A tryptophan stands out in this site on a bacterial DUF995 domain-containing protein, its broad ring sharing a largely β-strand surface with other aromatic, aliphatic and acidic side chains. The binder is a 65-residue minibinder.

Target sequence: MKIMTTALLCAFLTLVASSSAAEKEHWRSVKGTSLQKLFQDKEFADGVHFAYQFKAGGTFAGTEMSKRVSGSWRVQGNEFCWKWVRPPDPEECYAVQQDGAHVRLLINGSEAWYGTLQKLP

Starting binder: MELKEQAEEVMEEYIKEQGMNAYIELIRMRKDSNGIIVIKFAVYDYDEGDYIWIKLEYDGEDFTV

Predicted structure:
């Protein structure tokens, strides 16, 4: 009797682990003044390859593939726009989607950047 | 098919052609001043235990490594 009960408890633990399957994504567009609130004083990072810090005053700085990057950012209508100064690159604007702490920038409707936004340390 | 998925397929074929035991990660895409979409990949080589970075360019019609 005791041995059979112990085996059932092990099976229950396995079932709990199996039921932790990944949740489906639910992306929502972020537009207008909500974009300013989303990005200001936040770090956008993927945990491996990039981290960008956006200041409320419209500057950003950070790292991408171990190199320092910087420039300016702003919200234009319903898009997030940033212009890179280091390295130099013209201003480009992106639609933005959010799913919880996850954020992505879109180019031609496709995911161009993917990461998390966290308050600056 | 979305651009990200197209780019990933091209890069998968490229690493296969190079004989690499690797997986790929698309880091980001950005349009440059000439309208070319520059796509940066991290490629993790299991045999070396490290990343290499490969740039893929898309001109609206063709991909170039």
């Amino acid at each position: 009797m005791k041995i059979m009960t112990t085996a059932l408890l092990c099976a229950f633990l396995t079932l709990v682990a199996s039921s932790s399957a990944a949740e489906k994504e639910h992306w929502r567009s972020v537009k207008g003044t909500s974009l300013q609130k989303l990005f200001q004083d936040k770090e956008f990072a993927d945990g491996v390859h990039f981290a960008y810090q956006f200041k409320a005053g419209g500057t950003f700085a950070g790292t991408e593939m171990s190199k320092r990057v910087s420039g300016s950012w702003r919200v234009q209508g319903n898009e997030f726009c940033w212009k890179w100064v280091r390295p130099p690159d013209p201003e480009e604007c992106y639609a933005v989607q959010q799913d919880g702490a996850h954020v992505r920038l879109l180019i031609n409707g496709s995911e161009a950047w993917y990461g998390t936004l966290q308050k600056l340390p | 098919m979305e651009l990200k998925e197209q780019a990933e397929e091209v890069m998968e074929e490229y690493i296969k052609e190079q004989g690499m035991n690797a997986y790929i990660e698309l880091i980001r895409m950005r349009k440059d001043s000439n309208g070319i979409i520059v796509i940066k990949f991290a490629v993790y080589d299991y045999d070396e235990g490290d990343y290499i970075w490969i740039k893929l360019e898309y001109d609206g019609e063709d991909f170039t490594v």

All structures and outcomes here are computed, from predicted models assessed at the interface, and none is measured.

At the start, the binder's Arg28 and Arg30 both lie against that tryptophan, the target's Trp113. Each variant makes two swaps in the incumbent, the best design so far. Swapped residues always belong to the binder, and the partners they touch belong to the target.

What happens with glutamate 2 to aspartate and lysine 40 to proline? Glu2, in a loop, grazes the target's Gly109 and Ser110, while Lys40, in the third strand, forms a salt bridge with Glu64 and touches Met65. The variant is predicted to bind far more tightly and becomes the incumbent. Asp2 settles against Ser110, and Pro40 keeps the Met65 contact without the salt bridge. That bridge appears dispensable, perhaps because the binder's Arg28 also pairs with Glu64, though neither swap alone can take the credit.

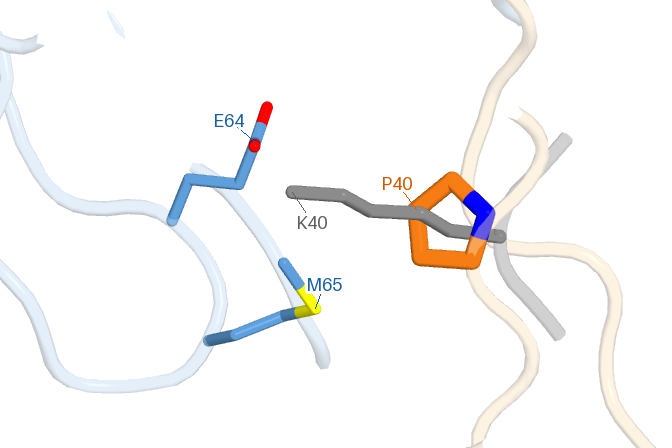
Lysine 40 to proline beside Glu64 and Met65, with the old side chain gray, the new one orange and target residues blue. These views use one predicted model apiece and draw its polar contacts as dashes; the text counts only contacts that most of the models share.

How do isoleucine 27 to leucine and lysine 31 to tyrosine fare? Ile27, in a loop, rests on the target's His49 and Met65, and Lys31, in the second strand, touches Ile107. This variant underperforms badly in silico. The model cannot place it reliably, so there are no new contacts to read. Leucine branches farther from the backbone than isoleucine and may fit differently, but the bulky tyrosine could also be responsible.

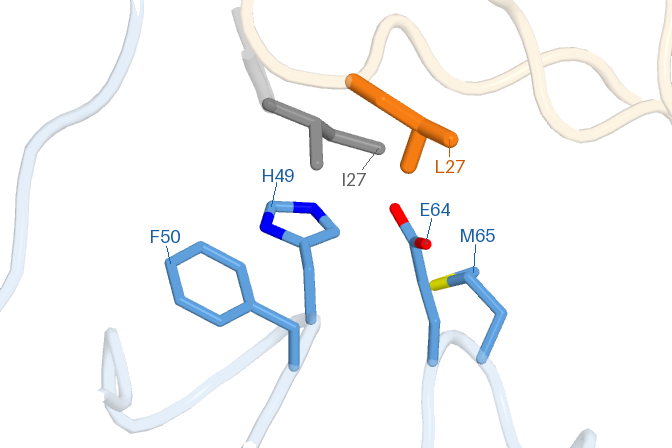
Isoleucine 27 to leucine near the target's His49, Phe50, Glu64 and Met65.

What about arginine 28 to tyrosine together with arginine 30 to tyrosine? Arg28, in the loop, pairs with the target's Glu64 and lies on Trp113. Arg30, in the second strand, pairs with Asp89, hydrogen-bonds to Tyr94 and the backbone of Trp82 and Pro90, and touches Trp84, Glu92 and Trp113. The swaps are predicted to destabilize the complex severely. Tyr28 still touches Glu64 and Trp113, but Tyr30 reaches only Glu92, and the binder's Lys4 loses its backbone hydrogen bond to Ser110. Neutral rings probably cannot replace arginine's charge and hydrogen-bond donors on this acidic surface.

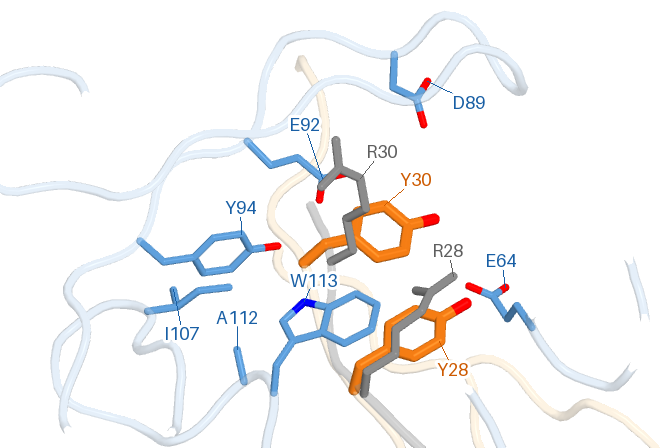
Arginine 28 to tyrosine and arginine 30 to tyrosine among the target's Glu64, Asp89, Glu92, Tyr94 and Trp113.

Where do isoleucine 27 to arginine and isoleucine 37 to threonine lead? Ile27 contacts the target's His49 and Met65, and Ile37, in the third strand, contacts Ile107. By the model, the variant is much less likely to bind. No dependable arrangement emerges. Both swaps put polar groups where hydrocarbon meets the target, which may weaken two separate patches at once.

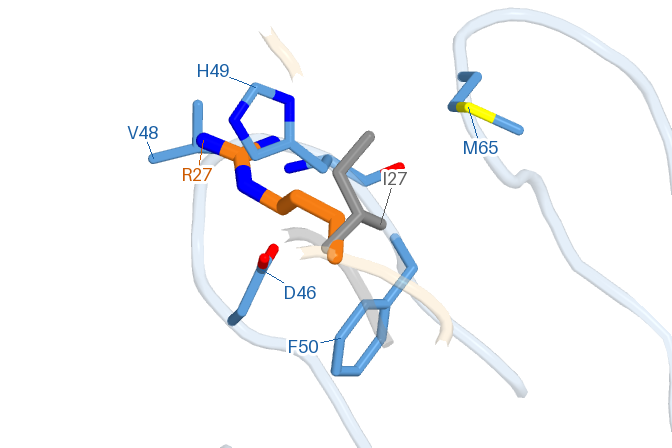
Isoleucine 27 to arginine, overlaid on the earlier pose near the target's His49, Phe50 and Met65.

What follows from glutamate 25 to lysine and arginine 28 to glutamate? Glu25, in the first strand, hydrogen-bonds to the target's His49, and Arg28 meets Glu64 and Trp113. The pair is predicted to be very harmful, and the binder's position becomes uncertain. Both charges are reversed, but the plainer suspect is Glu28, which would face the like-charged Glu64.

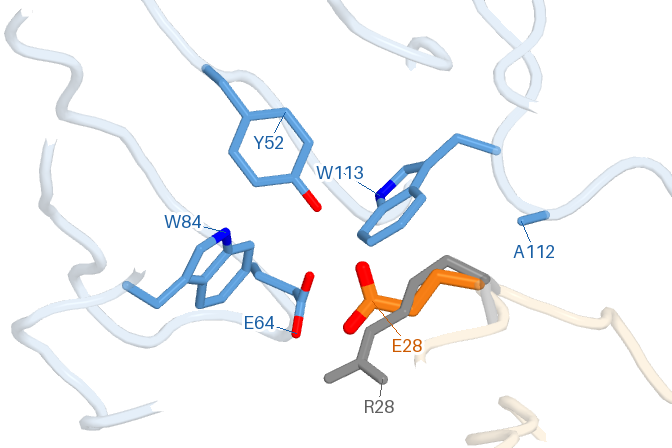
Arginine 28 to glutamate, overlaid on the earlier pose near the target's Glu64, Trp84 and Trp113.

How does the model treat glutamate 25 to alanine with aspartate 32 to asparagine? Glu25 bonds to the target's His49, while Asp32, in the second strand, only brushes Asp89, Pro90 and Glu92. Predicted binding is far weaker, with no trustworthy placement. Alanine cannot supply the side-chain hydrogen bond to His49, a plausible cost, although an effect of Asn32 cannot be excluded.

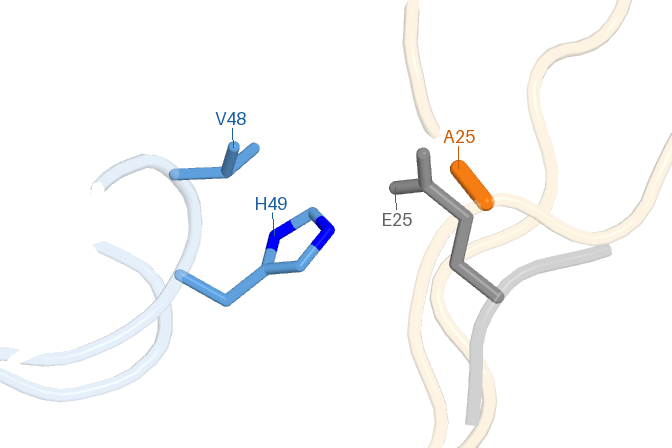
Glutamate 25 to alanine, overlaid on the earlier pose beside the target's Val48 and His49.

What comes of arginine 28 to isoleucine and tryptophan 53 to leucine? Arg28 engages the target's Glu64 and Trp113, and Trp53, in the fourth strand, leans on Met65. In silico the variant underperforms by a wide margin. Ile28 touches Phe50 and Trp113, while Leu53 finds no consistent partner. The binder's Arg30 now pairs with Glu64, giving up its links to Asp89 and the backbone of Trp82 and Pro90. This suggests that Arg28, by satisfying Glu64, leaves Arg30 free to make its own network.

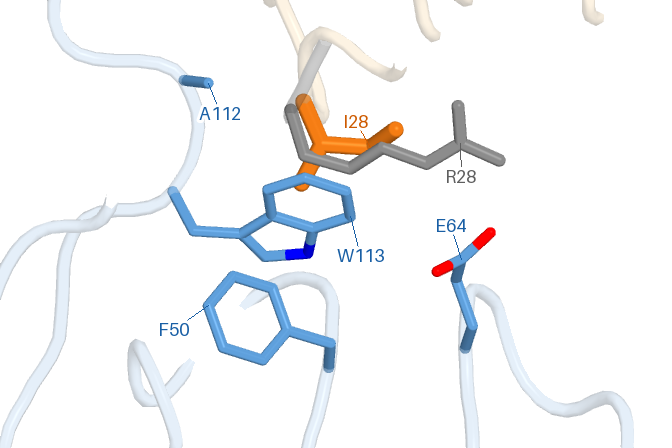
Arginine 28 to isoleucine near the target's Phe50, Glu64 and Trp113.

What do arginine 28 to phenylalanine and methionine 29 to phenylalanine do? Arg28 meets the target's Glu64 and Trp113. Met29, next in the loop, lies against Ala112, and their backbones share a hydrogen bond. The swaps are predicted to be strongly destabilizing, and the model settles on no clear complex. The Glu64 salt bridge becomes impossible, and a rigid ring at 29 may disturb the close backbone pairing.

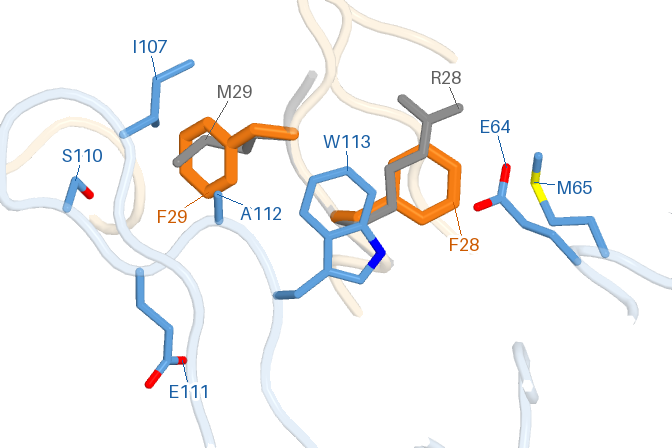
Arginine 28 to phenylalanine and methionine 29 to phenylalanine, overlaid on the earlier pose near the target's Glu64, Ile107, Ala112 and Trp113.

How do glutamate 25 to glutamine and tryptophan 53 to valine turn out? Glu25 hydrogen-bonds to the target's His49, and Trp53 touches Met65. The pair is predicted to be helpful, and this variant takes over as incumbent. Gln25 keeps the hydrogen bond and also nestles against His49, while Val53 maintains contact with Met65. Elsewhere in the binder, Ile27 gains contact with Glu64, Arg30 loses its bond to Tyr94, Pro40 leaves Met65 and Tyr51 leaves His49. A neutral amide seems to serve His49, and Met65 seems not to need a large ring at 53, though the gain belongs to both swaps together.

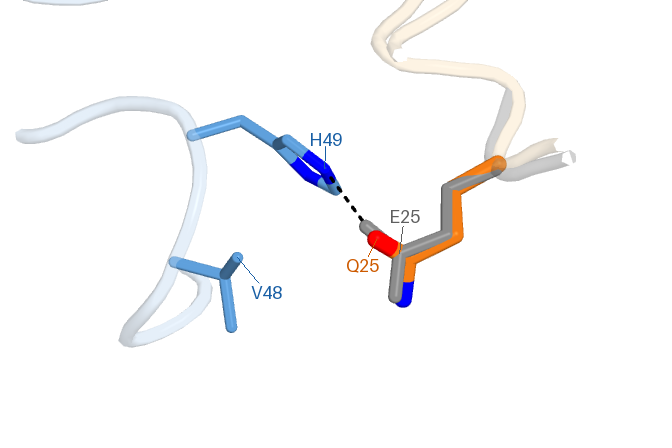
Glutamate 25 to glutamine beside the target's Val48 and His49.

What is the effect of aspartate 2 to tyrosine with methionine 29 to phenylalanine? Asp2 touches the target's Ser110, and Met29 contacts Ile107 and Ala112 while pairing with the latter's backbone. The variant is far less likely to bind, by the model, which offers no reliable geometry. Phe29 has now appeared in two such variants, hinting that flexible methionine fits here better than a ring, but Tyr2 adds bulk of its own.

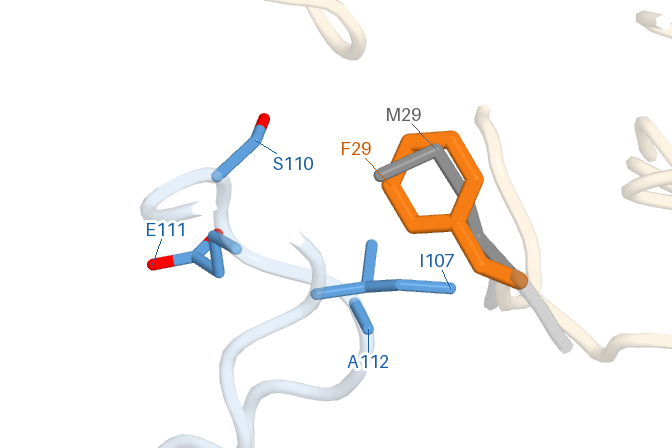
Methionine 29 to phenylalanine, overlaid on the earlier pose near the target's Ile107 and Ala112.

What if isoleucine 27 to arginine comes with lysine 31 to valine? In this incumbent, Ile27 touches the target's His49, Glu64 and Met65, and Lys31 lies against Glu92. The combination is predicted to be highly harmful, leaving the docking unresolved. Arginine may be too long and polar for isoleucine's place, even with Glu64 nearby, and valine removes a positive charge beside Glu92.

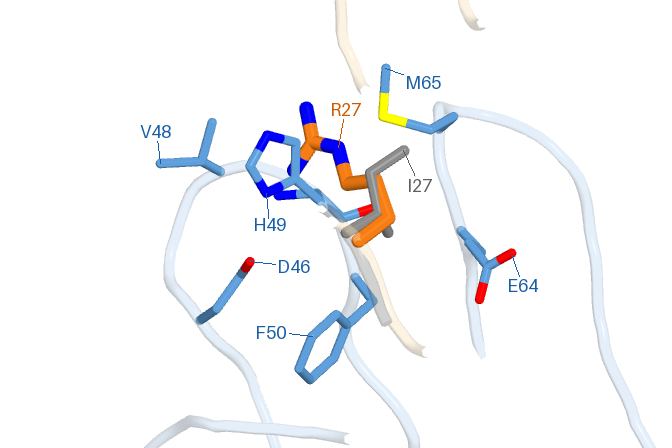
Isoleucine 27 to arginine, overlaid on the earlier pose near the target's His49, Glu64 and Met65.

How do aspartate 2 to serine and glutamine 25 to alanine compare with the incumbent? Asp2 rests against the target's Ser110, and Gln25 both touches and hydrogen-bonds to His49. The variant is predicted to bind much more weakly. Ser2 and Ala25 only skim those partners, and although the binder's Arg30 regains its bond to Tyr94, that does not compensate. The shorter side chains probably loosen two separate holds on the target.

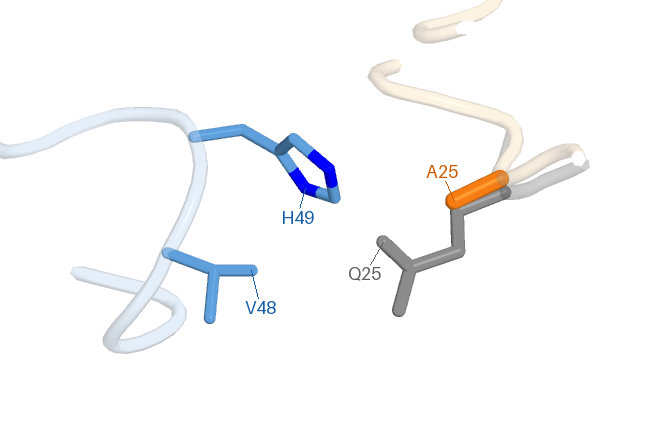
Glutamine 25 to alanine beside the target's Val48 and His49.

What results from serine 33 to leucine and tyrosine 51 to alanine? Ser33, in a loop, touches the target's Pro90, and Tyr51, in the fourth strand, now touches Met65. The swaps are predicted to be harmless, without clear benefit, so the incumbent stays. Leu33 reaches Asp89 as well as Pro90, Ala51 makes no lasting contact, and the binder's Tyr44 gains a hydrogen bond to His49. Either these positions are tolerant or the gains and losses cancel.

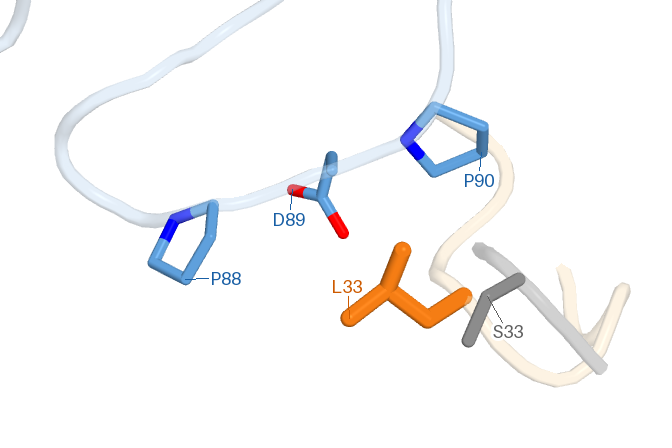
Serine 33 to leucine beside the target's Pro88, Asp89 and Pro90.

How does isoleucine 27 to leucine do alongside methionine 29 to threonine? Ile27 meets the target's His49, Glu64 and Met65, while Met29 meets Ile107 and Ala112. The variant underperforms heavily in silico and has no well-defined position on the target. Short, polar threonine may fail to cover methionine's nonpolar partners, and leucine again alters the shape at 27.

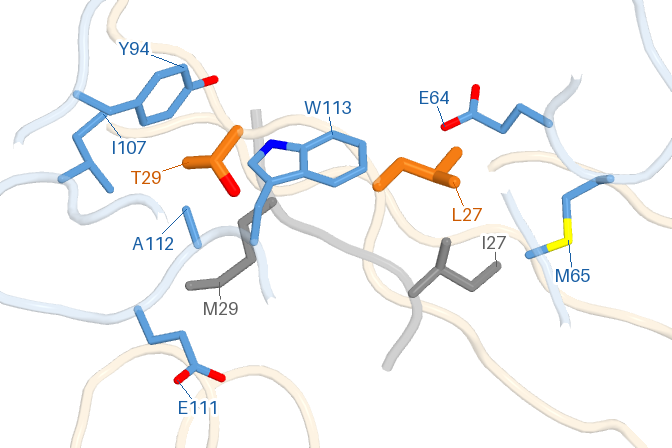
Isoleucine 27 to leucine and methionine 29 to threonine, overlaid on the earlier pose near the target's Glu64, Met65, Ile107 and Ala112.

What happens with leucine 3 to glycine and arginine 28 to lysine? Leu3, in the first helix, only grazes the target's Ile107 and Ser110, whereas Arg28 pairs with Glu64 and lies on Trp113. The model predicts a sharply destabilized complex and cannot fix its arrangement. Lysine keeps the charge but lacks the flat guanidinium group that suits both a carboxylate and an aromatic ring. Glycine may also weaken the helix, so the cause remains open.

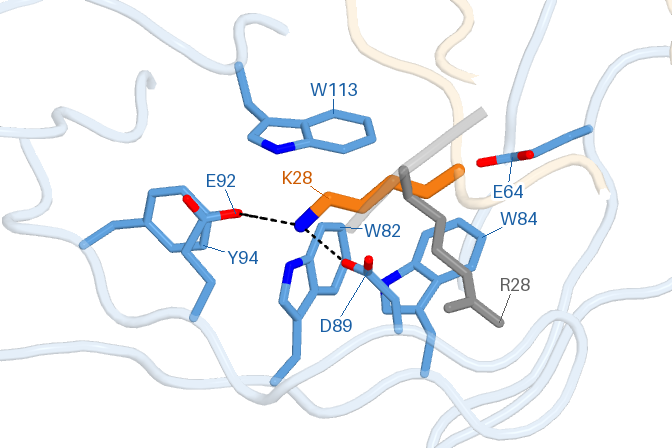
Arginine 28 to lysine, overlaid on the earlier pose near the target's Glu64, Trp84 and Trp113.

What about leucine 3 to aspartate with isoleucine 27 to methionine? Leu3 lightly contacts the target's Ile107 and Ser110, and Ile27 sits against His49, Glu64 and Met65. Binding is predicted to be far weaker, again without a credible placement. Methionine stays hydrophobic but lacks isoleucine's compact branched shape, while Asp3 would bring a charge near the nonpolar Ile107. Either could matter.

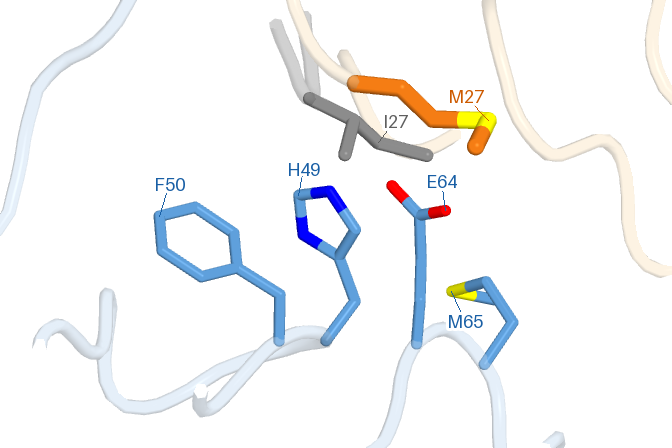
Isoleucine 27 to methionine, overlaid on the earlier pose near the target's His49, Glu64 and Met65.

Where do glutamine 25 to lysine and tyrosine 51 to glutamate leave the design? Gln25 hydrogen-bonds to the target's His49, and Tyr51 touches Met65. By the model, the variant is about as likely to bind as the incumbent, which remains in place. Lys25 has no stable partner, but Glu51 now hydrogen-bonds to His49, amid smaller shifts elsewhere. His49 may simply need a polar partner, which more than one binder position can supply.

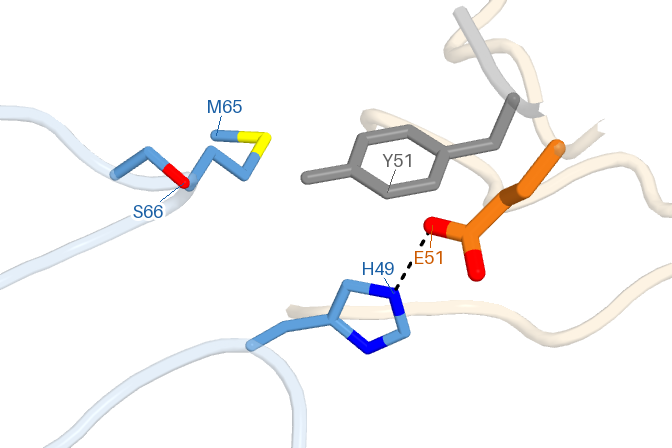
Tyrosine 51 to glutamate near the target's His49, Met65 and Ser66.

How do lysine 4 to phenylalanine and lysine 31 to arginine fare? Lys4, in the first helix, makes a backbone hydrogen bond with the target's Ser110 and a salt bridge with Glu111, while Lys31 touches Glu92. The pair is predicted to be very harmful. Arg31 gains a salt bridge with Glu92, but Phe4 hardly reaches Ser110 or Glu111, and the binder's Arg28 lies less closely against Glu64. Losing the Lys4 links probably outweighs the new bridge, though Arg31 may carry its own cost.

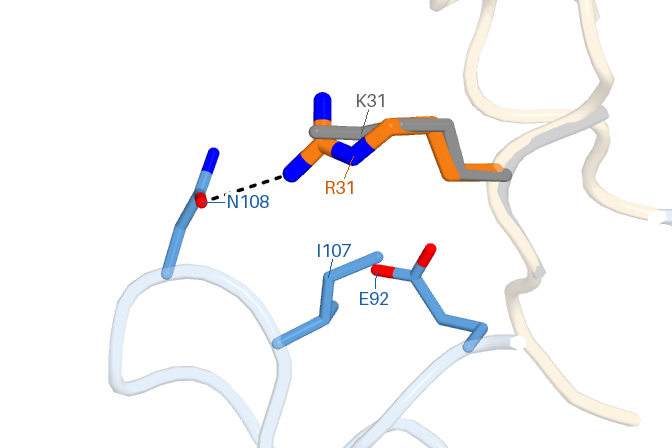
Lysine 31 to arginine near the target's Glu92, Ile107 and Asn108.

The best design overall carries glutamate 2 to aspartate, glutamate 25 to glutamine, lysine 40 to proline and tryptophan 53 to valine. It far outperforms the starting binder in silico, and its interface is predicted with confidence.

Final binder: MDLKEQAEEVMEEYIKEQGMNAYIQLIRMRKDSNGIIVIPFAVYDYDEGDYIVIKLEYDGEDFTV

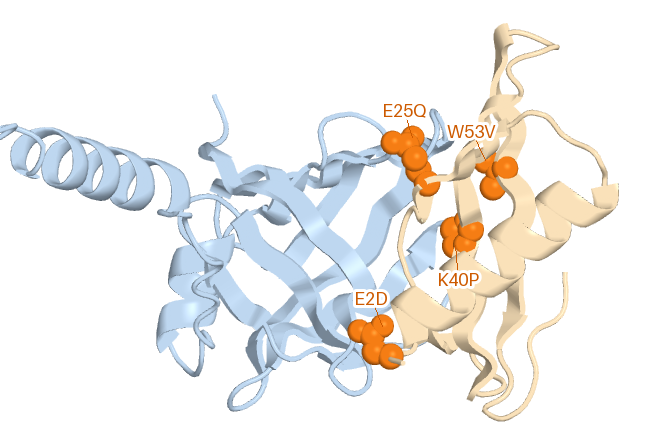
The final complex, with the target pale blue, the binder pale orange and the side chains that differ from the start as orange spheres.

The predictions favor a binder that keeps residues 27 to 30 intact, although paired swaps leave each position's share uncertain. They favor arginine at 28 for the target's Glu64 and Trp113, and at 30 for Asp89, the surrounding tryptophans and nearby backbone. Between these, flexible Met29 suits Ile107 and Ala112, while branched Ile27 suits His49 and Met65. Every variant altering this stretch is predicted to be much worse, even with similar side chains.

Around that core, the model favors a hydrogen-bonding partner for the target's His49, such as Gln25, and nonpolar contact with Met65, for which Val53 suffices. It also favors keeping the binder's Asp2 by Ser110, Lys4 by Glu111, Lys31 by Glu92 and Ile37 on Ile107, along with Leu3 in the helix. Positions 33 and 51 look more adaptable, and 40 needs no charge. The changes to avoid, on these predictions, are removing either central arginine, placing rings or small polar residues at 29, reshaping 27, and trimming 25 to alanine.